# Recognizing a mixed polar and nonpolar surface on a DUF3301 protein

A surface that interleaves charged and nonpolar side chains poses a double problem: a binder must cover the nonpolar patches without stranding the charges beside them. The site studied here, on a bacterial DUF3301 domain-containing protein, spanned several strands, part of a helix and adjoining loops. The binder was an antibody Fv, numbered sequentially along each chain. All structures and outcomes were predicted by modelling, and none was measured experimentally.

Target sequence: MLNYIVFFLIVGLIWYWWNSISAYEIAYKKAKAACGRLELQFLDDTLDVIKFRLVRHPHGYMQISRVYEFEFSSDGNSRYKGYVTLHGQKYEHIDMDAYRIEEKEV

Starting design: VH: QVQLQQSGAEVKKPGSSVKVSCKASGGSFSSYDISWVRQAPGQGLEWMGGIIIIIDKTNYAQKFQGRVTITADESTSTAYMELSSLRSEDTAVYYCAQRASEYDGLEYWGKGTLVTVSS VL: SYVLTQPPSASGTPGQRVAISCSGSNSKIGKEPVHWYQQLPGAAPKLLIYSNSKRASGVPDRFSGSNSGTSASLAISRLQSEDEADYYCAAYILLLSSYVFGGGTKVTVL

Predicted complex (target, then binder):
């Protein structure tokens, strides 16, 4: 009995680890693509998970929601924050703390 | 399927404020991204602001910065938009809408709340 | 500030193809995905097209969207009388953290 409990806990931890690596890769690709599309410098190695939540999938089962924070620069001198949200392994949306666009109009 | 139920029509005097509610059902409220869009009679759609509930981040259109406050109450699954210092030109239908999964389009809309500002 | 410009009106007879343009005040319209909304008289807006060209659930295939990099376009082929509505383009401008709507186009079926 105890051996089965420990075995399933180990299997769950391996699955969680693999799931987290896969989610990170999706978030990284989306943040980099958004920065590239907008001609912004994505600051590598700044992508980090800042929030976990348990949310309900539309089909009724529970899944892990992750929010990743990343940093980017428009001019090389300042750093701004962006956010990528995933539900499970599915990208949901990206957002950026950036309203300094008008300084580029000069 | 997400459903957005808005509060009823309101009549307000100039200089007062209005607080419109948007109750969401279907799925997890903390995963919602709610926007507020208004439409004056005979006019186009105008985005006012929105809230990303999971990170508690609000964004406001520059035109409304300082007059609008958007909040959410996870215990009641309800988002709120409060517009202060009302003027007659604020007479409009106010919609809440949810940003869809994987893209930034507003997929689910409330029926709208008519706010009339008159003396 | 960022402005999306649409023609104020468009018209056609049943069966014709009608196209609506959407252009940005900056040259960056092709960098943000464009969405299209239909608003029937007295109703809330409804998402038609998202991410430039993908149809929302339940939208007939006679609605199509494109983005050439300098402007976006909504096309309604085989125009029907029920297509008489206001149509809005919109984009989420990531660097402004804001949605922008076009001024709207009233489509009339003659």
């Amino acid at each position: 009995m105890l051996n089965y409990i420990v075995f399933f806990l180990i299997v769950g931890l391996i699955w969680y680890w693999w799931n987290s690596i896969s989610a990170y890769e999706i978030a990284y690709k989306k943040a980099k693509a958004a920065c590239g599309r907008l001609e912004l410098q994505f600051l590598d190695d700044t992508l980090d998970v800042i929030k976990f939540r348990l949310v309900r999938h539309p089909h009724g089962y529970m899944q892990i929601s992750r929010v990743y924070e990343f940093e980017f620069s428009s001019d090389g001198n300042s750093r701004y924050k962006g956010y990528v949200t995933l539900h499970g392994q599915k990208y949901e949306h990206i957002d950026m703390d950036a309203y300094r666009i008008e300084e580029k109009e000069v | 399927q997400v459903q957005l139920q808005q509060s009823g029509a309101e009549v307000k005097k100039p200089g007062s404020s209005v607080k419109v509610s948007c109750k969401a059902s279907g799925g997890s409220f903390s995963s919602y991204d709610i926007s507020w869009v208004r439409q004056a009679p005979g006019q186009g759609l105008e985005w006012m602001g929105g809230i990303i509930i999971i990170i508690d981040k609000t964004n406001y259109a520059q035109k409304f910065q300082g007059r609008v406050t958007i909040t959410a109450d996870e215990s009641t699954s309800t988002a709120y938009m409060e517009l202060s210092s009302l003027r007659s030109e604020d007479t409009a239908v106010y919609y809440c809408a949810q940003r869809a999964s994987e893209y930034d389009g507003l997929e689910y809309w409330g029926k709208g709340t008519l706010v009339t500002v008159s003396s | 500030s960022y402005v999306l410009t649409q023609p104020p009106s468009a018209s056609g007879t049943p069966g014709q193809r009608v196209a609506i343009s959407c252009s940005g005040s900056n040259s960056k319209i092709g960098k943000e995905p464009v969405h299209w909304y239909q608003q029937l008289p007295g109703a809330a807006p409804k998402l038609l097209i998202y991410s430039n060209s993908k149809r929302a659930s339940g939208v007939p295939d006679r609605f199509s969207g494109s983005n050439s990099g300098t402007s976006a376009s909504l096309a309604i082929s085989r125009l029907q009388s029920e297509d008489e509505a206001d149509y809005y383009c919109a984009a989420y401008i990531l660097l402004l953290s804001s949605y922008v709507f076009g001024g709207g186009t009233k489509v009339t079926v003659l």

Initially, the heavy chain lay across the strands, near target R53, V67, Y83, H87 and H93. The light chain met helical R37 and L38 and the strand segment from I94 to M96. Binder residues are labelled heavy or light, and their contact partners belong to the target. Each trial was compared with the template, the best design up to that point.

## Trial 1

In heavy D33->I / light S97->N, the CDR-H1 aspartate had grazed H93, and the CDR-L3 serine had hydrogen-bonded to the M96 backbone. The variant ranked worse and was dropped. The isoleucine packed on H93, the asparagine kept the backbone bond, and heavy N59 gained a hydrogen bond to D95, so the contacts did not explain the decline.

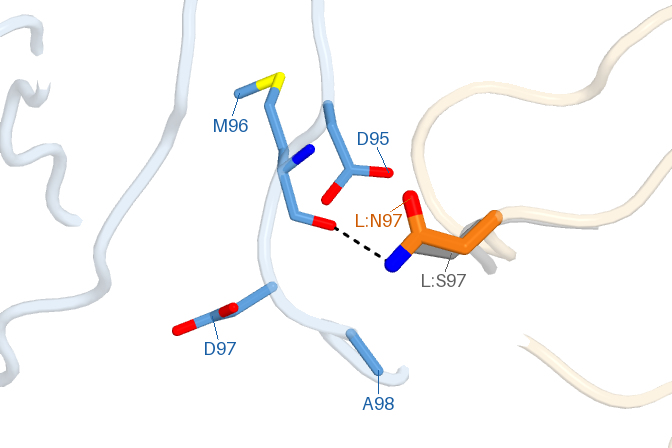
Light S97->N near target M96 and D97, with the old side chain gray, the new one orange and target residues blue. These views use one predicted model apiece and draw its polar contacts as dashes; the discussion ignores those that don't recur across predictions.

## Trial 2

Heavy S31->P / D33->W / K57->L replaced a serine resting on H87, the aspartate near H93, and a CDR-H2 lysine that packed on Y83 and paired with D95 and D97. Predicted affinity was lower, and the template stayed. No reliable pose emerged. Leucine cannot form the lysine's salt bridges, although the rigid proline or bulky tryptophan could also have been responsible.

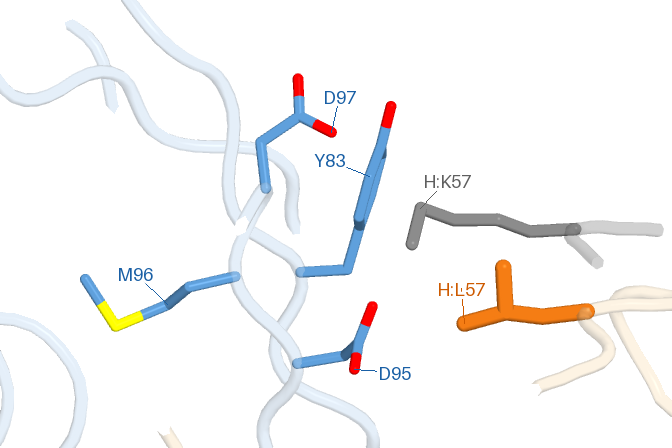
Heavy K57->L near target Y83, D95 and D97.

## Trial 3

Heavy S30->R / S31->D / light L95->Y altered serines lying against R53 and H87, and a CDR-L3 leucine touching L38 and I101. This combination underperformed badly in silico and was discarded. Its placement was uncertain, but an arginine beside target R53 may have introduced repulsion.

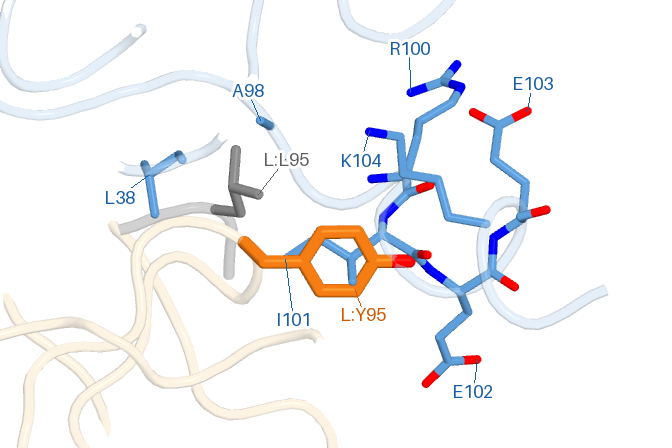
Light L95->Y, laid onto the earlier design's pose, near target L38, A98 and I101.

## Trial 4

Heavy Y103->T / light P33->V involved a CDR-H3 tyrosine and a CDR-L1 proline that only brushed E92 and R37, respectively. The pair was predicted to destabilize the complex greatly and was not kept. The model gave no dependable pose. Such marginal contacts could hardly explain the loss; either residue may instead have supported its loop's shape.

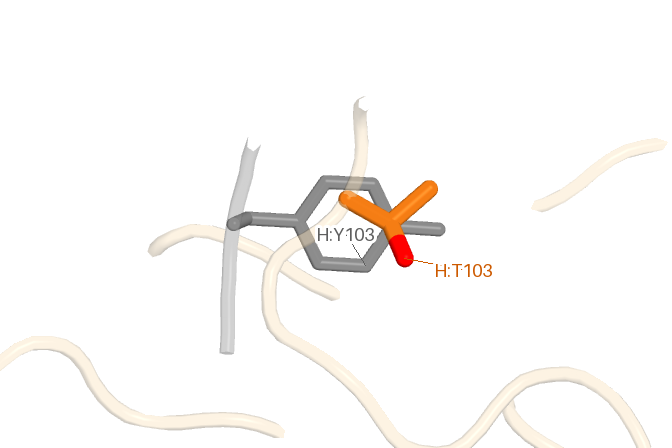
Heavy Y103->T, laid onto the earlier design's pose, with no target residue close enough to be drawn.

## Trial 5

Light L94->I / L95->K changed neighboring leucines, the first packed against L38, I94, D95 and M96, the second against L38 and I101. The design ranked far worse, leaving the template unchanged, and could not be docked with confidence. Isoleucine branches closer to the backbone than leucine, and lysine brings charge to a nonpolar patch; either could have spoiled the fit.

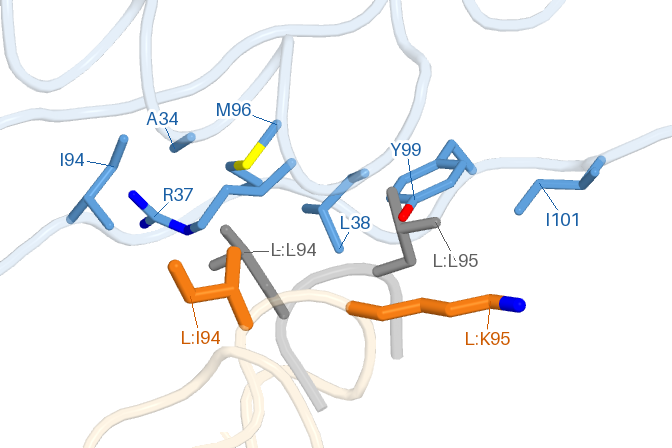
Light L94->I / L95->K near target L38, I94, M96 and I101.

## Trial 6

Light E32->Q / L94->V acted on the CDR-L1 glutamate paired with R37 and the leucine between L38 and M96. These substitutions were predicted to weaken binding sharply and were rejected. The pose was unresolved. Glutamine lacks the charge for a salt bridge, while valine may have been too short to span the patch.

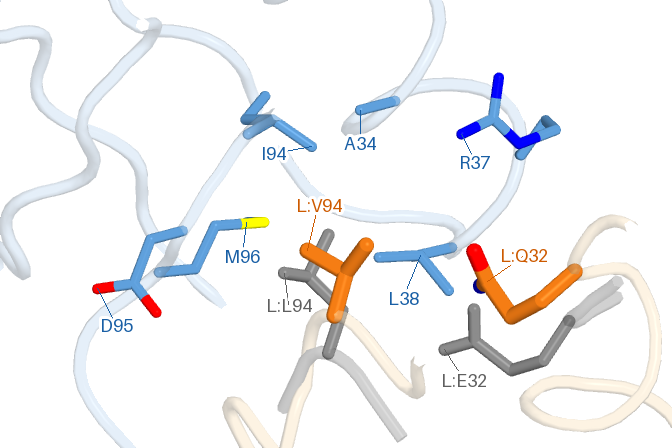
Light E32->Q / L94->V near target R37, L38, I94 and M96.

## Trial 7

Heavy S31->V / light L94->M replaced the serine on H87 and the same CDR-L3 leucine. The variant outperformed the template in silico and took its place.

Valine still packed on H87. Methionine retained L38, I94 and M96, gave up D95 and reached A34. Elsewhere, heavy D104 bonded to H93 and light L95 met Y99, while heavy S30 and S101 lost their hold on R53 and E92. A flexible, unbranched side chain plausibly fitted between helix and strand, though the valine may have contributed as much.

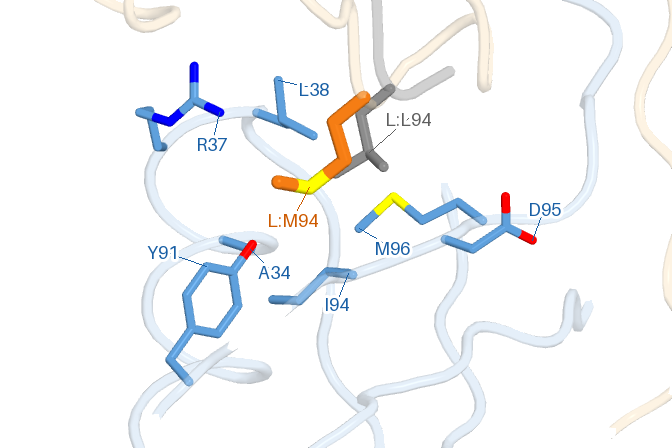
Light L94->M near target A34, L38, I94 and M96.

## Trial 8

In heavy S30->T / light L95->Y / L96->G, the serine had skimmed R53, light L95 had packed on Y99, and light L96 had lacked a steady partner. Predicted affinity fell, so none was retained. Threonine still only skimmed R53. Tyrosine packed on Y99 and I101 and bonded to the Y99 backbone, while the glycine and light M94 formed backbone bonds with M96. Heavy S28 left V55. Glycine's flexibility may have offset the added contacts.

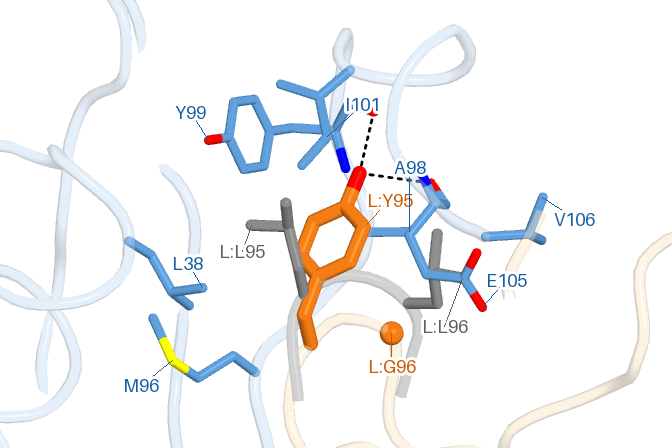
Light L95->Y / L96->G near target M96, Y99 and I101.

## Trial 9

Heavy I54->L / light L96->R exchanged a CDR-H2 isoleucine packed on K51, R53 and V67, and the CDR-L3 leucine without a stable contact. The pair was predicted to strengthen binding and became the template.

The new leucine kept the same partners, while arginine packed on Y99 and formed a salt bridge with E103. Light M94 and L95 gained backbone hydrogen bonds to M96 and A98 but left A34 and Y99, and heavy S28 lost V55. Closer backbone pairing along CDR-L3 may have helped, although neither substitution was tested alone.

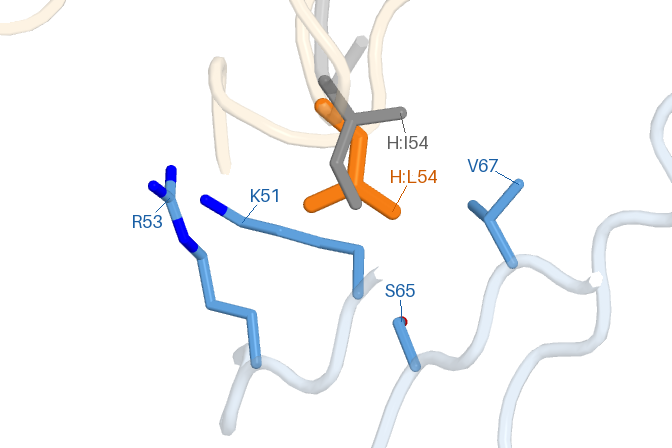
Heavy I54->L near target K51, R53 and V67.

## Trial 10

Light E32->Y / L95->M replaced the partner of R37 and a leucine that now packed on F72 and A98 and bonded to the A98 backbone. Ranking far worse, the variant was set aside. No trustworthy pose was found. As in trial 6, the lost salt bridge was a plausible cause, but a second substitution confounded it.

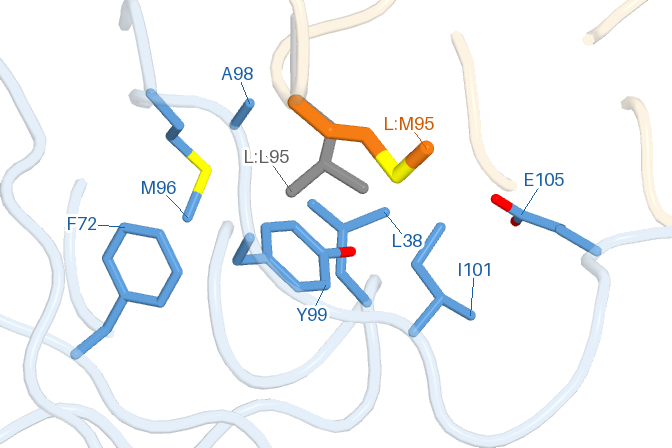
Light L95->M near target L38, F72 and A98.

## Trial 11

Heavy S30->D / light L95->F changed the serine, by now packed on R53 again, and the leucine against F72 and A98. Predicted affinity was much lower, and the template stood. Aspartate did form a salt bridge with R53. Phenylalanine, however, lay on L38 and Y99 without the A98 backbone bond; light R96 lost Y99, and light S97 lost its backbone pairing with M96. The larger ring probably displaced CDR-L3, outweighing the new ion pair.

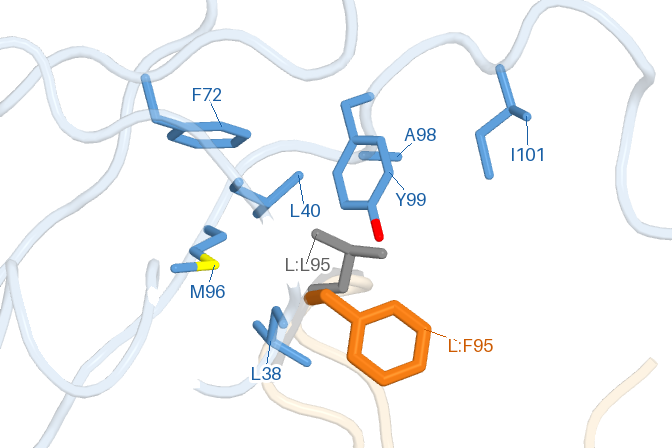
Light L95->F near target L38, F72, A98 and Y99.

## Trial 12

Heavy V31->L / Y103->E / light M94->L altered a valine on V55 and H87, a tyrosine grazing H93, and the methionine packed on I94 and M96 and backbone-bonded to M96. The design underperformed by a wide margin in silico and was abandoned.

Heavy L31 kept the valine's partners, and the glutamate found none. Light L94 packed broadly, but it and light S97 lost backbone pairing with M96. That loss may have outweighed the contacts heavy E102 gained with Y91 and E92.

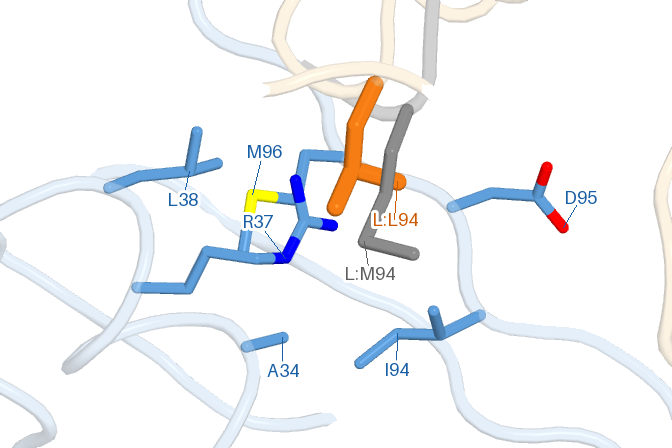
Light M94->L near target L38, I94, D95 and M96.

## Trial 13

Light M94->D / R96->H / S97->H replaced both residues paired with the M96 backbone and the arginine touching Y99 and E103. The set was predicted to destabilize the complex severely and went no further. The pose was too uncertain to interpret, but a carboxylate was probably ill suited to nonpolar I94 and M96, with acidic D95 nearby.

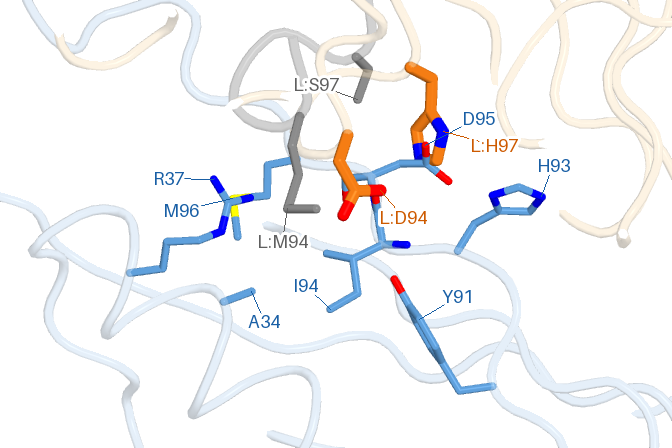
Light M94->D / S97->H, laid onto the earlier design's pose, near target I94, D95 and M96.

## Trial 14

In heavy D104->S / light K31->R, the CDR-H3 aspartate had hydrogen-bonded to H93, and the CDR-L1 lysine had lightly touched R37 and E39. This pair ranked far worse and was dropped. Serine only brushed E92, and arginine had no lasting contact. Heavy D33 and R99 bonded to H93 instead, but the backbone bonds from heavy A100 to H93 and light L95 to A98 disappeared, suggesting that both CDR3 loops had shifted.

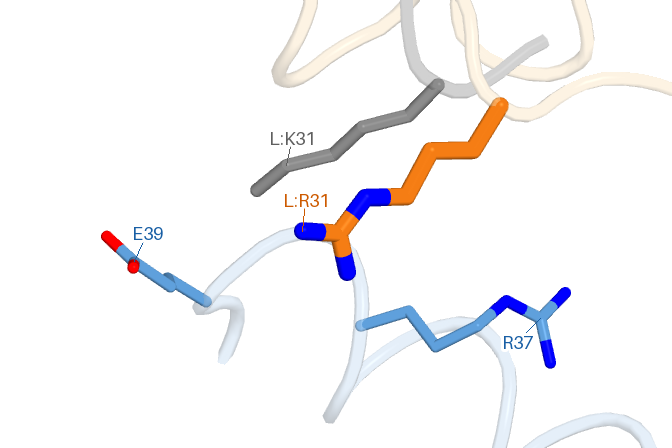
Light K31->R near target R37 and E39.

## Trial 15

Light S27->Y / Y92->K changed a CDR-L1 serine with no steady contact and a CDR-L3 tyrosine hydrogen-bonded to D95. The substitutions were predicted to weaken binding greatly, so the template remained. The new tyrosine found no partner. The new lysine and heavy K57 paired with D95, while heavy R99 lost that salt bridge and heavy A100 and D104 released H93. The added cation may have disrupted an existing polar network.

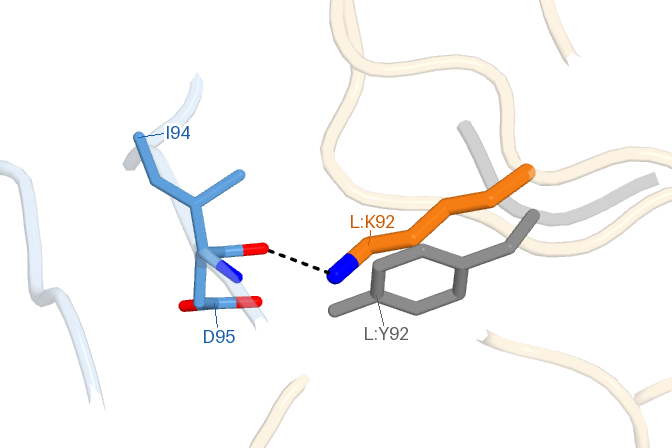
Light Y92->K near target I94 and D95.

## Trial 16

Heavy L54->D / D56->G / light M94->I replaced the leucine on K51, R53 and V67, a CDR-H2 aspartate without a stable partner, and the methionine on I94 and M96. Predicted affinity dropped steeply, and the variant was discarded.

Heavy D54 paired with R53, bonded to K51 and touched T85, but left V67; glycine made no steady contact. Light I94 added L38 but lacked the M96 backbone bond. Heavy I55, K57 and A100 also lost contacts. New polar interactions apparently could not repay the lost packing and backbone bonds.

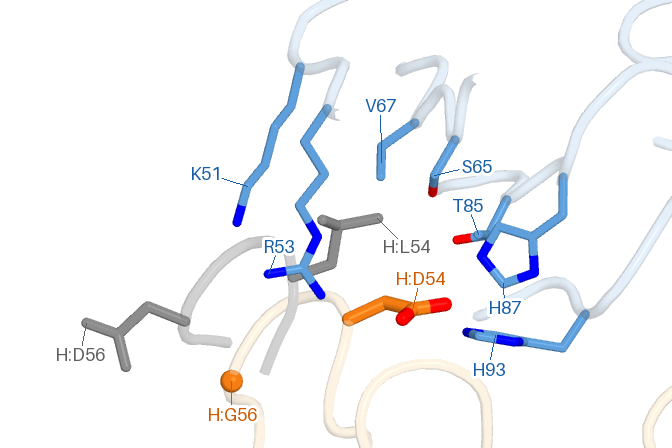
Heavy L54->D / D56->G near target K51, R53, V67 and T85.

## Trial 17

Heavy Y32->H / D33->T / light R96->F changed a CDR-H1 tyrosine with no regular contact, the aspartate grazing H93, and the arginine engaging Y99 and E103. The variant ranked better and became the template. Neither new heavy residue held a target contact, while phenylalanine packed on A98 and E102. The E103 salt bridge was thus dispensable here. Ring packing may have compensated, though indirect effects of the heavy substitutions remained possible.

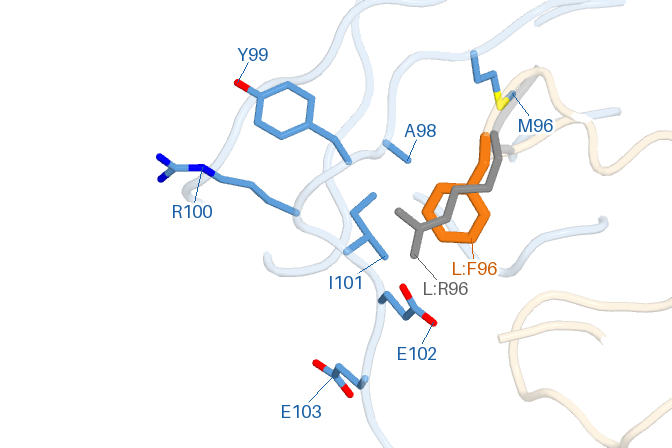
Light R96->F near target A98, Y99, E102 and E103.

## The resulting design

The trial 17 design was the overall best, ranking far better than the start, with a confidently predicted interface. It carried heavy S31->V / Y32->H / D33->T / I54->L and light L94->M / L96->F.

Final design: VH: QVQLQQSGAEVKKPGSSVKVSCKASGGSFSVHTISWVRQAPGQGLEWMGGIIILIDKTNYAQKFQGRVTITADESTSTAYMELSSLRSEDTAVYYCAQRASEYDGLEYWGKGTLVTVSS VL: SYVLTQPPSASGTPGQRVAISCSGSNSKIGKEPVHWYQQLPGAAPKLLIYSNSKRASGVPDRFSGSNSGTSASLAISRLQSEDEADYYCAAYIMLFSSYVFGGGTKVTVL

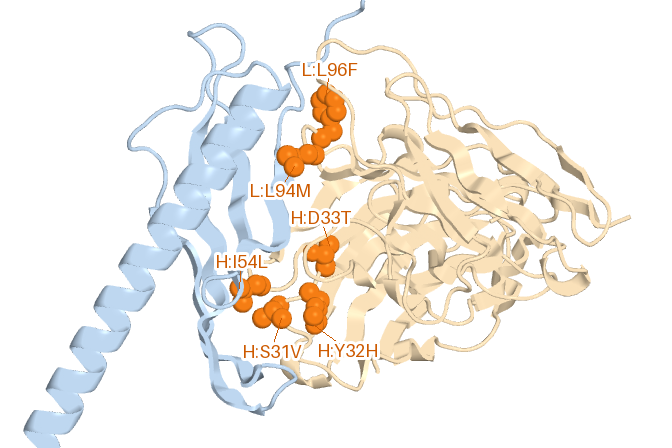
The final complex, with the target pale blue, the binder pale orange and side chains that differ from the start as orange spheres.

## What the target wants

Because substitutions always came in groups, single-position preferences remained inferences. In CDR-L3, the predictions favored backbone pairing with target M96 and A98, supported by flexible methionine at light 94, leucine at 95 and a small serine at 97. Light 96 accepted arginine or phenylalanine against the target loop.

On the strands, they favored aliphatic side chains: heavy V31 on V55 and H87, and heavy L54 and I55 over V67. Charged and polar partners completed the modelled interface: light E32 for R37, heavy E74 for R53, heavy E102 for K90, heavy K57 for D97, and heavy R99 with light Y92 for D95. The heavy A100 backbone held H93.

The predictions disfavored designs with beta-branched or acidic residues at light 94, aromatic residues, lysine or methionine at light 95, no charge at light 32, or replacements for heavy Y103. They also argued against adding a salt bridge at the expense of existing packing and backbone hydrogen bonds.